The target is a zinc finger domain-containing protein from Streptomyces, possibly a single domain of it.

Target sequence: MTSRAQLRLPQIEMRCSWCQASPGDPCTNQRGNRARRTDTHTARRDLWVIATTACPDCQAPAGTGCSAANGLPLTGVHPQREKSAADEHARAVEESSRNVQGRAERPR

Starting antibody Fv, numbered sequentially along each chain: VH: EVKLVESGGDLVKPGGSLKLSCAASGFTFSDYFMSWVRQTPDKRLEWVATIEEDGDDEYYPDSVKGRFTISRDNAKNTLYLQMSSLKSEDTAMYYCARSDPHYAIGMAYWGQGTTVTVSS VL: DIELTQSPSSLTVTAGEKVTMSCKSSQSLYESVIKLNFLTWYQQKPGQPPKLLIYWASNRYSGVPDRFTGSGSGRDFTLTISSVQAEDLAVYYCQNLYQLPWTFGAGTKLELK

The predicted pose of the binder on its target:
């Protein structure tokens, strides 16, 4: 992947709650000298998912973490919620590209 | 059942060294961040170190940075704390804790602790 | 470093009474993008390690009784026990999870009399 592709992870746009990377900056270690190039801290991704969309599996609304079937907080987010957030982001990116470059709208 | 068992606490003199261990069971150890938190005799809690799941990234407060090293052996399900240049203010009960990498909610699972005493 | 000031340092109450204790942060713990406060409450009974009670300021952890309620936002947080039980005798700590280092408050000791 190119550096530009690596920096296009949607959760990059929020601060990382773990390493405190600013919006737009990659996650890093405590010294700031080992940037993550292909992913982010799990908390950055999962909290971005929670902020972005409701969960189709457990019906948690946006801004609320997922619950397991037994009512306990889920470790992380349901896979379908992550997919829903990714699909919403991909649509937003495609809409931007179509407006600037005149690309045809892609099927869903 | 999540279980964390600390060991290696001892009486040491100022300037000495000590290595603590924490044996983990009941969960996939390599999926979690692990932490050390200490409780001083006045009952204050102080976060001491955290290590990410693959062992590559470590985090410390300034009070122990450069003197303490957290490490892990995922094949042995064991967390370590190497302490050097020990000071009297390092006297505490040292807890091993499992940290949540997903939601930043803190530590839901703690061991029973091991006591380190630094005294002349 | 974020400092957490807990008050009172101790309190003594009768079983069944409502208890309220405070945790005040030197900086906001609120993340506006996700609308969460990164403040956790722990209960530590004598001879035991801390036990997670409340995360994100107001969410009860698994197995925590309904009588425990966390509230507040930004810099000012409250733990309330609606009807104190004998098993609630403990020291209660708050922890900052907004910014490194992950600092704790000094604790509030709850005694029953």
């Amino acid at each position: 992947m190119t550096s530009r592709a690596q920096l296009r992870l949607p959760q990059i746009e929020m601060r990382c709650s773990w390493c405190q990377a600013s919006p737009g900056d990659p996650c890093t270690n405590q010294r700031g000298n080992r940037a993550r190039r292909t992913d982010t801290h799990t908390a950055r991704r999962d909290l971005w998912v929670i902020a972005t969309t409701a969960c189709p599996d457990c019906q948690a609304p946006a801004g609320t973490g997922c619950s397991a079937a037994n009512g306990l907080p889920l470790t992380g987010v349901h896979p379908q919620r992550e997919k829903s957030a990714a699909d919403e982001h991909a649509r937003a990116v495609e809409e931007s590209s179509r407006n600037v470059q005149g690309r045809a709208e892609r099927p869903r | 059942e999540v279980k964390l068992v600390e060991s290696g606490g001892d009486l040491v003199k100022p300037g000495g060294s000590l290595k603590l261990s924490c044996a983990a069971s009941g969960f996939t150890f390599s999926d979690y961040f692990m932490s050390w938190v200490r409780q001083t005799p006045d009952k204050r809690l102080e976060w001491v170190a955290t290590i990410e799941e693959d062992g590559d990234d470590e985090y410390y407060p300034d009070s122990v940075k450069g003197r303490f090293t957290i490490s892990r052996d995922n094949a042995k399900n064991t967390l370590y704390l190497q302490m050097s240049s020990l000071k009297s203010e390092d006297t505490a009960m040292y807890y091993c804790a499992r940290s949540d990498p997903h939601y930043a909610i803190g530590m839901a699972y703690w061991g029973q602790g091991t006591t380190v005493t630094v005294s002349s | 470093d974020i400092e957490l000031t807990q008050s009172p340092s101790s309190l003594t109450v009768t079983a069944g009474e409502k208890v309220t204790m405070s945790c005040k942060s030197s900086q906001s713990l609120y993340e506006s993008v996700i609308k969460l406060n990164f403040l956790t409450w722990y209960q530590q009974k004598p001879g035991q390690p801390p036990k997670l009670l409340i995360y994100w300021a107001s969410n009860r952890y698994s197995g925590v009784p309904d009588r425990f309620t966390g509230s507040g936002s930004g810099r000012d947080f409250t733990l309330t026990i609606s009807s104190v039980q004998a098993e609630d005798l403990a020291v209660y700590y708050c922890q900052n999870l907004y910014q490194l280092p992950w600092t704790f408050g000094a604790g509030t000791k709850l005694e029953l009399k």

All structures and effects on binding described here are computed, not measured.

## Variant 1

What follows from heavy D to S at position 56 and Y to K at 59, with light Y to E at 55 and Y to V at 98? Heavy D56 pairs with target R34, heavy Y59 lies against target W18 and Q30, and light Y55 and Y98 touch target P73 and R15, respectively.

The result is a large predicted loss, with no reliable binding geometry. Removing a salt bridge and several aromatic rings may be too much at once.

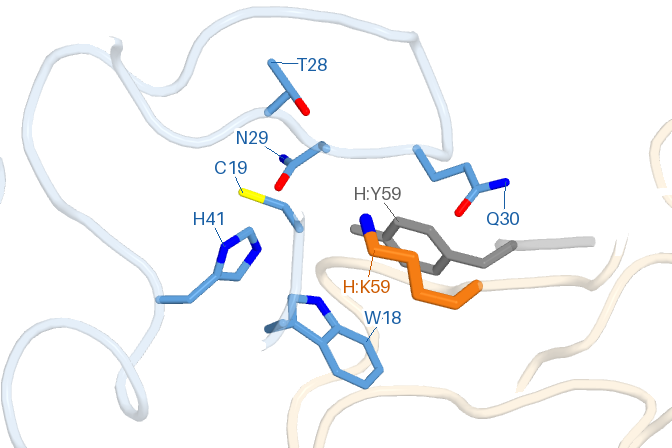
Heavy Y to K at position 59 near target W18 and Q30, with the old side chain gray, the new one orange and target residues blue. Each close-up shows one of several predicted models, with close polar atoms joined by dashes; the text counts only contacts that most of the models share.

## Variant 2

How do heavy Y to F at position 103 and light I to V at 34 fare? Heavy Y103 contacts target I50 and hydrogen-bonds to the G76 backbone, while light I34 touches target M14, L47 and A51.

The pair scores below the baseline. Heavy F103 keeps its packing and adds target D46 but loses the hydrogen bond, and light V34 retains only target L47. The missing hydroxyl, the shorter side chain or both could be responsible.

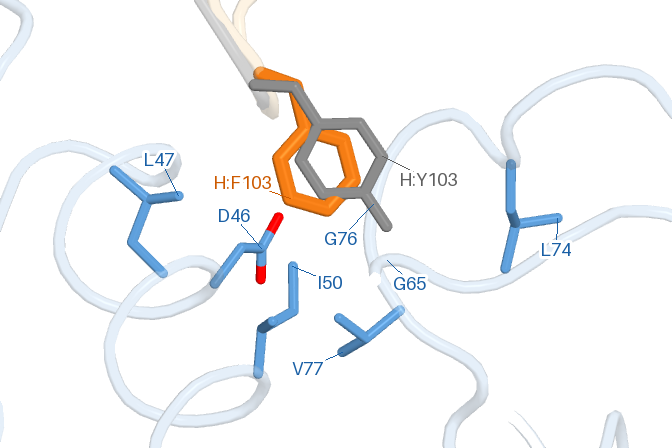
Heavy Y to F at position 103 near target D46, I50 and G76.

## Variant 3

What about heavy D to E at position 57, with light F to L at 38, Y to T at 98 and L to M at 100? Heavy D57 touches target N29 and pairs with R34. The light residues meet target S17, R15 and Q20, respectively.

Binding is predicted to be strongly impaired, and the model cannot place the antibody reliably. Keeping the charge at heavy 57 is not enough in this combination.

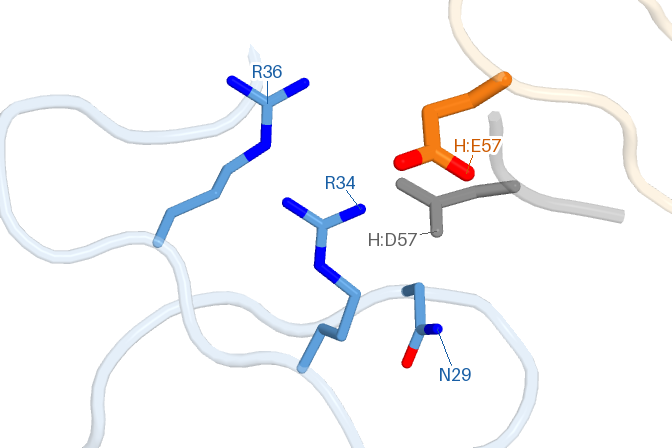
Heavy D to E at position 57 near target N29, R34 and R36.

## Variant 4

What happens with heavy P to S at position 101 and Y to W at 103, plus light I to L at 34 and Y to R at 98? Heavy P101 and Y103 hydrogen-bond to the target backbone at A43 and G76. Light I34 sits against target M14, L47 and A51, and light Y98 against target R15.

This variant scores far below the baseline, and its placement is uncertain. Losing proline might loosen the loop, and the new arginine might repel target R15.

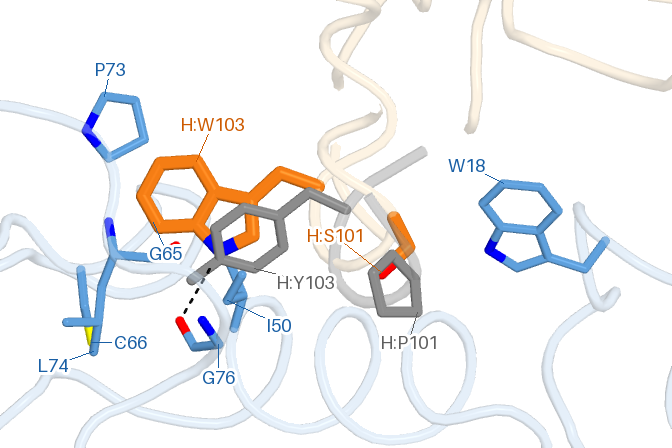
Heavy Y to W at position 103 and P to S at 101, with target W18, I50 and G76.

## Variant 5

What is the effect of heavy F to Y at position 33 and H to Y at 102, with light E to D at 31 and L to T at 100? Heavy F33 rests on target W18, while heavy H102 hydrogen-bonds to target D46 and touches T42, T75 and G76. Light E31 pairs with target R15, and light L100 contacts target Q20.

Affinity is expected to fall sharply. No dependable complex emerges, so contacts cannot identify the cause.

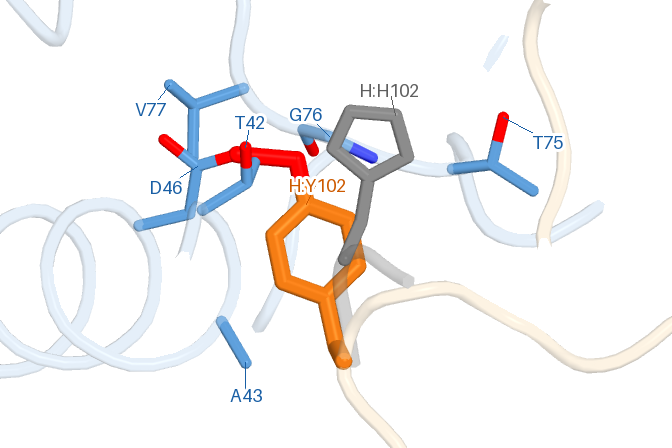
Heavy H to Y at position 102 near target T42, D46 and T75.

## Variant 6

How does the design respond to heavy D to R at position 57 and Y to G at 59, with light Y to I at 98 and L to G at 100? The heavy residues engage target N29, R34, W18 and Q30, and the light ones target R15 and Q20.

A large loss is predicted, with no trustworthy arrangement. Arginine would face like charge at target R34, and the glycines give up side-chain packing.

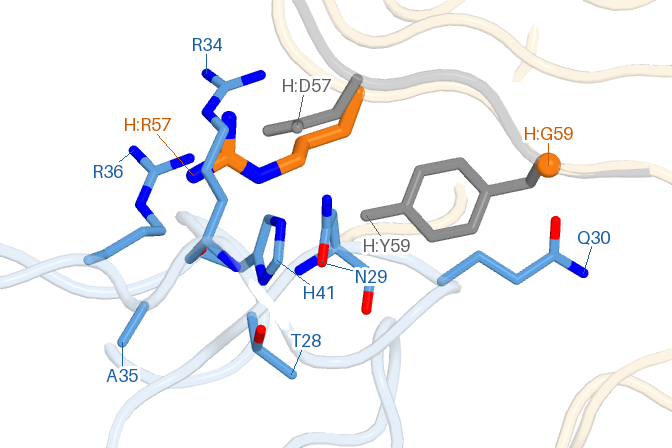
Heavy D to R at position 57 and Y to G at 59, laid onto the earlier design's pose near target Q30, R34 and R36.

## Variant 7

What comes of heavy F to E at position 33 and Y to K at 59? Both original rings lie against target W18, and heavy Y59 also reaches target Q30.

The variant falls far below the baseline, and the modelled complex is unreliable. Charged side chains are probably poor substitutes for these rings beside a tryptophan.

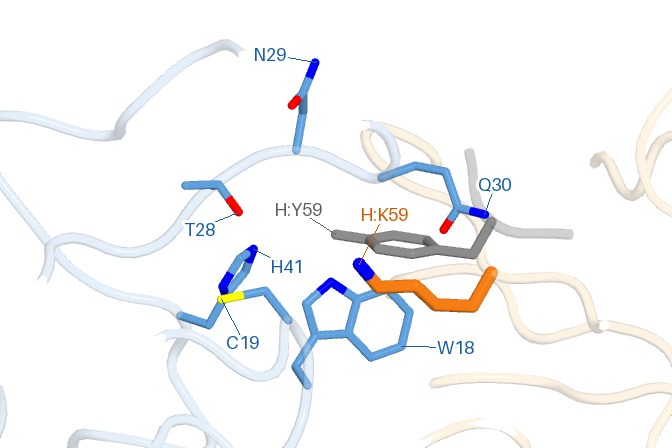
Heavy Y to K at position 59 near target W18, Q30 and H41.

## Variant 8

What does heavy D to Y at position 57 do alone? The aspartate touches target N29 and forms a salt bridge with target R34.

It brings a large predicted loss and leaves the binding geometry unresolved. This site likely needs a compact acid, which also fits the variants carrying glutamate or arginine here.

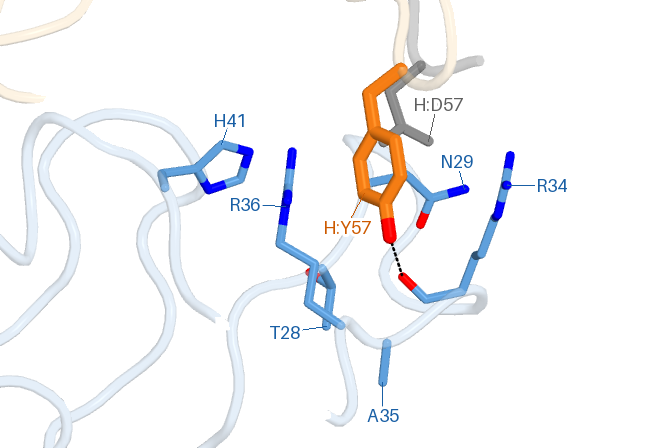
Heavy D to Y at position 57 near target N29, R34 and R36.

## Variant 9

And light E to Q at position 31? The glutamate forms a salt bridge with target R15.

This mutation is expected to reduce affinity greatly, and no credible complex forms. Glutamine has nearly the same shape, so charge probably matters. The aspartate in variant 5 kept the charge, but was shorter and came with other mutations.

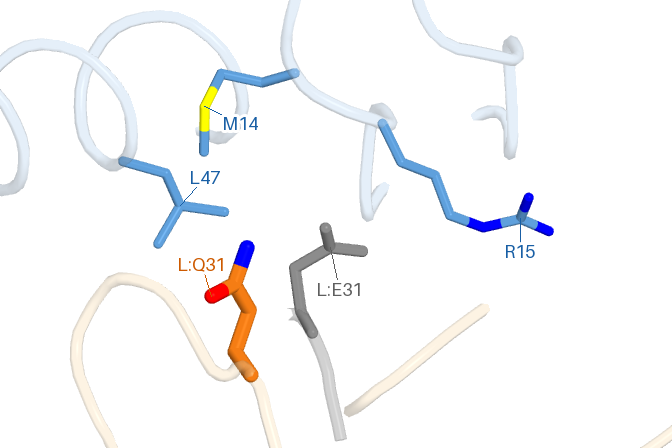
Light E to Q at position 31 near target R15.

## Variant 10

How does heavy F to Y at position 33 fare alone? The phenylalanine lies against target W18.

It is predicted to improve binding and becomes the baseline. The tyrosine stays on target W18, while heavy Y32 gains a hydrogen bond to target T75 and heavy Y103 reaches target G65. A subtle repositioning may explain this. The loss in variant 5 therefore probably involved its other mutations.

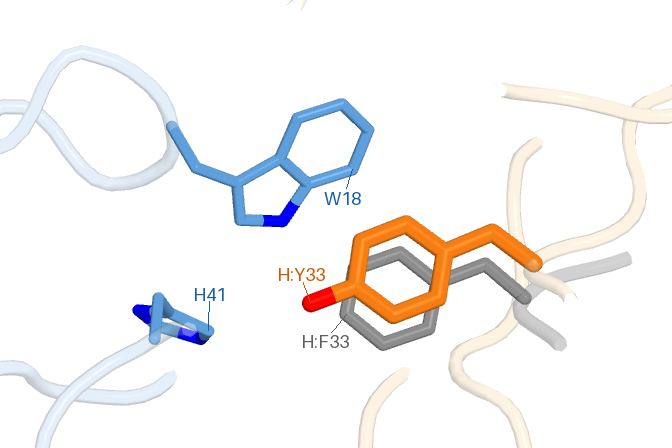
Heavy F to Y at position 33 near target W18 and H41.

## Variant 11

What follows from heavy Y to R at position 33 and Y to L at 59, with light Y to G at 55 and Y to S at 98? Both heavy tyrosines touch target W18, and heavy Y59 now hydrogen-bonds to target W18 and H41. Light Y98 contacts target R15, while light Y55 has no consistent partner.

The predicted loss is large, and the placement is unreliable. As in variant 7, stripping rings from around target W18 is a plausible cause.

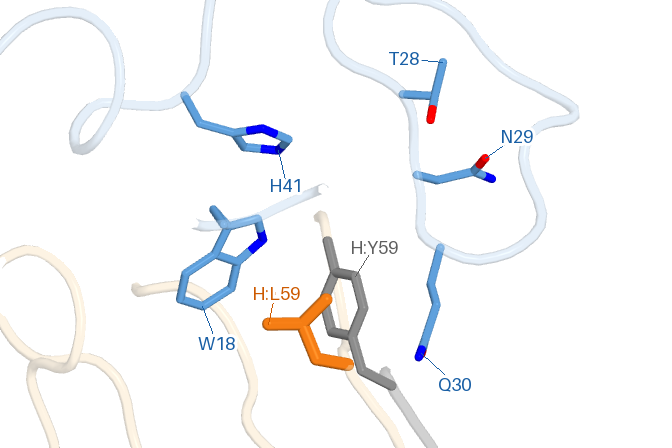
Heavy Y to L at position 59 near target W18, Q30 and H41.

## Variant 12

What do heavy A to L at position 104 and light L to T at 100 do? The alanine only grazes target S17, and the leucine rests against target Q20.

Together they give a predicted gain and join the baseline. Heavy L104 packs against target S17 and W18, and light T100 hydrogen-bonds to target Q20. Elsewhere, heavy E52 gains a hydrogen bond to target W18, though heavy D57 leaves target N29. Filling spare room and matching a polar partner may both help.

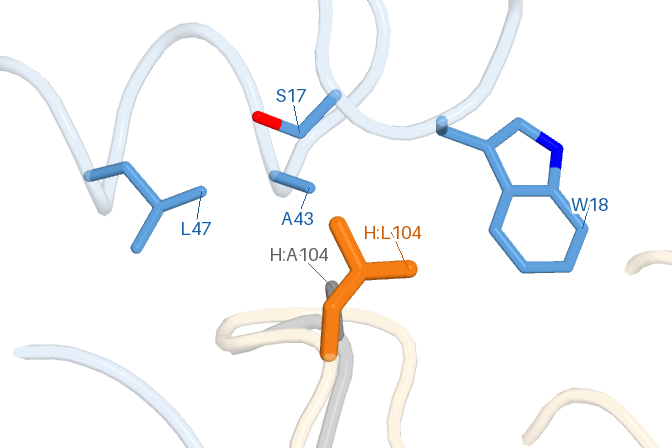
Heavy A to L at position 104 near target S17, W18, A43 and L47.

## Variant 13

What about light L to V at position 36, Y to F at 61, S to T at 62 and W to Y at 102? Light L36 brushes target L47, I50 and G63. The others touch target P73, L72 and W18, respectively.

These mutations are predicted to impair binding. Light V36 grazes only target G63 and light F61 loses target P73, while light T62 and Y102 keep their partners. Heavy L104 trades target W18 for A43. Thinner packing overall may explain the loss.

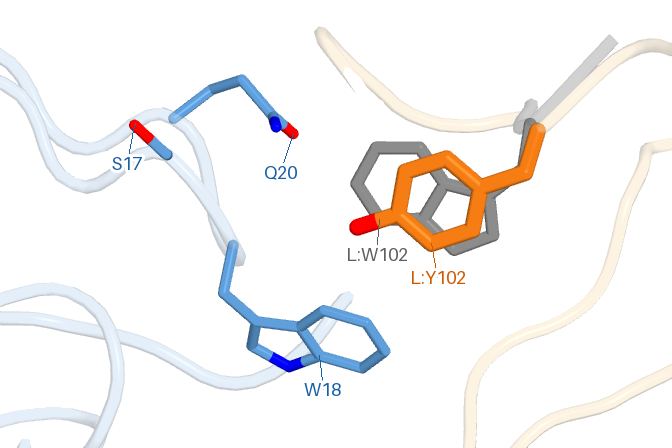
Light W to Y at position 102 near target S17, W18 and Q20.

## Variant 14

What is the effect of heavy S to E at position 99 and I to W at 105, with light V to M at 33 and Q to N at 99? Neither heavy residue touches the target consistently. Light V33 meets target M14, and light Q99 meets target Q20.

The variant scores above the baseline and is kept. Heavy E99 reaches target W18, heavy W105 covers target P73, light M33 adds target E13, and light N99 hydrogen-bonds to target R15. Heavy D57 gains a salt bridge with target R36, although hydrogen bonds to target W18 and C66 disappear elsewhere. Broader coverage probably outweighs those losses, but no single mutation can be credited.

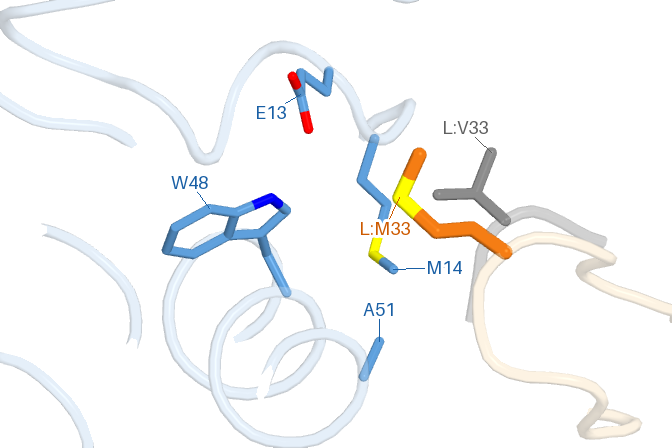
Light V to M at position 33 near target E13 and M14.

## What this target wants

The best design combines the mutations of variants 10, 12 and 14. It scores far above the start and has a confidently predicted interface.

Final sequence: VH: EVKLVESGGDLVKPGGSLKLSCAASGFTFSDYYMSWVRQTPDKRLEWVATIEEDGDDEYYPDSVKGRFTISRDNAKNTLYLQMSSLKSEDTAMYYCAREDPHYLWGMAYWGQGTTVTVSS VL: DIELTQSPSSLTVTAGEKVTMSCKSSQSLYESMIKLNFLTWYQQKPGQPPKLLIYWASNRYSGVPDRFTGSGSGRDFTLTISSVQAEDLAVYYCQNLYNTPWTFGAGTKLELK

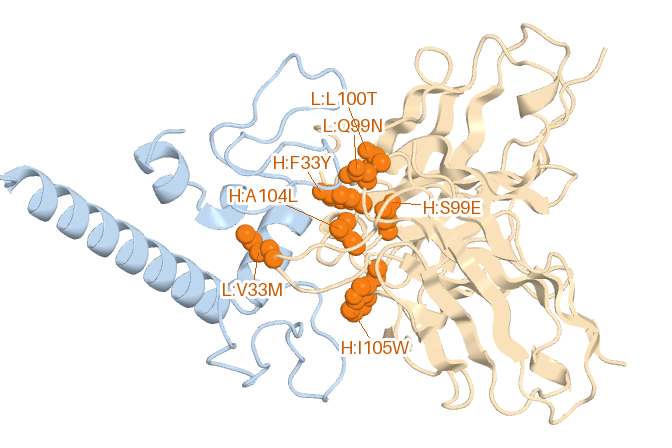
The final complex, with the target pale blue, the binder pale orange and side chains that differ from the start as orange spheres.

The predictions favor aromatic rings around target W18, supplied by heavy Y33, heavy Y59 and light W102, and acids at heavy 52 and 57 facing target R34 and R36. Light E31 also seems worth keeping, although its salt bridge is not among the final contacts.

Near target A43, L47, I50 and P73, the predictions favor substantial hydrophobic side chains such as heavy L104, heavy W105 and light I34. Heavy H102 and Y103 combine packing with hydrogen bonds to target D46 and G76. The target stretch from R15 to Q20 suits light Y98 beside small polar residues at light 99 and 100.

The changes to avoid are removing the acids near target arginines, replacing the rings around target W18 with charged residues, and probably trimming hydrophobic contacts. Most of these preferences rest on combined mutations, so the firmest are those for heavy Y33, heavy D57 and light E31.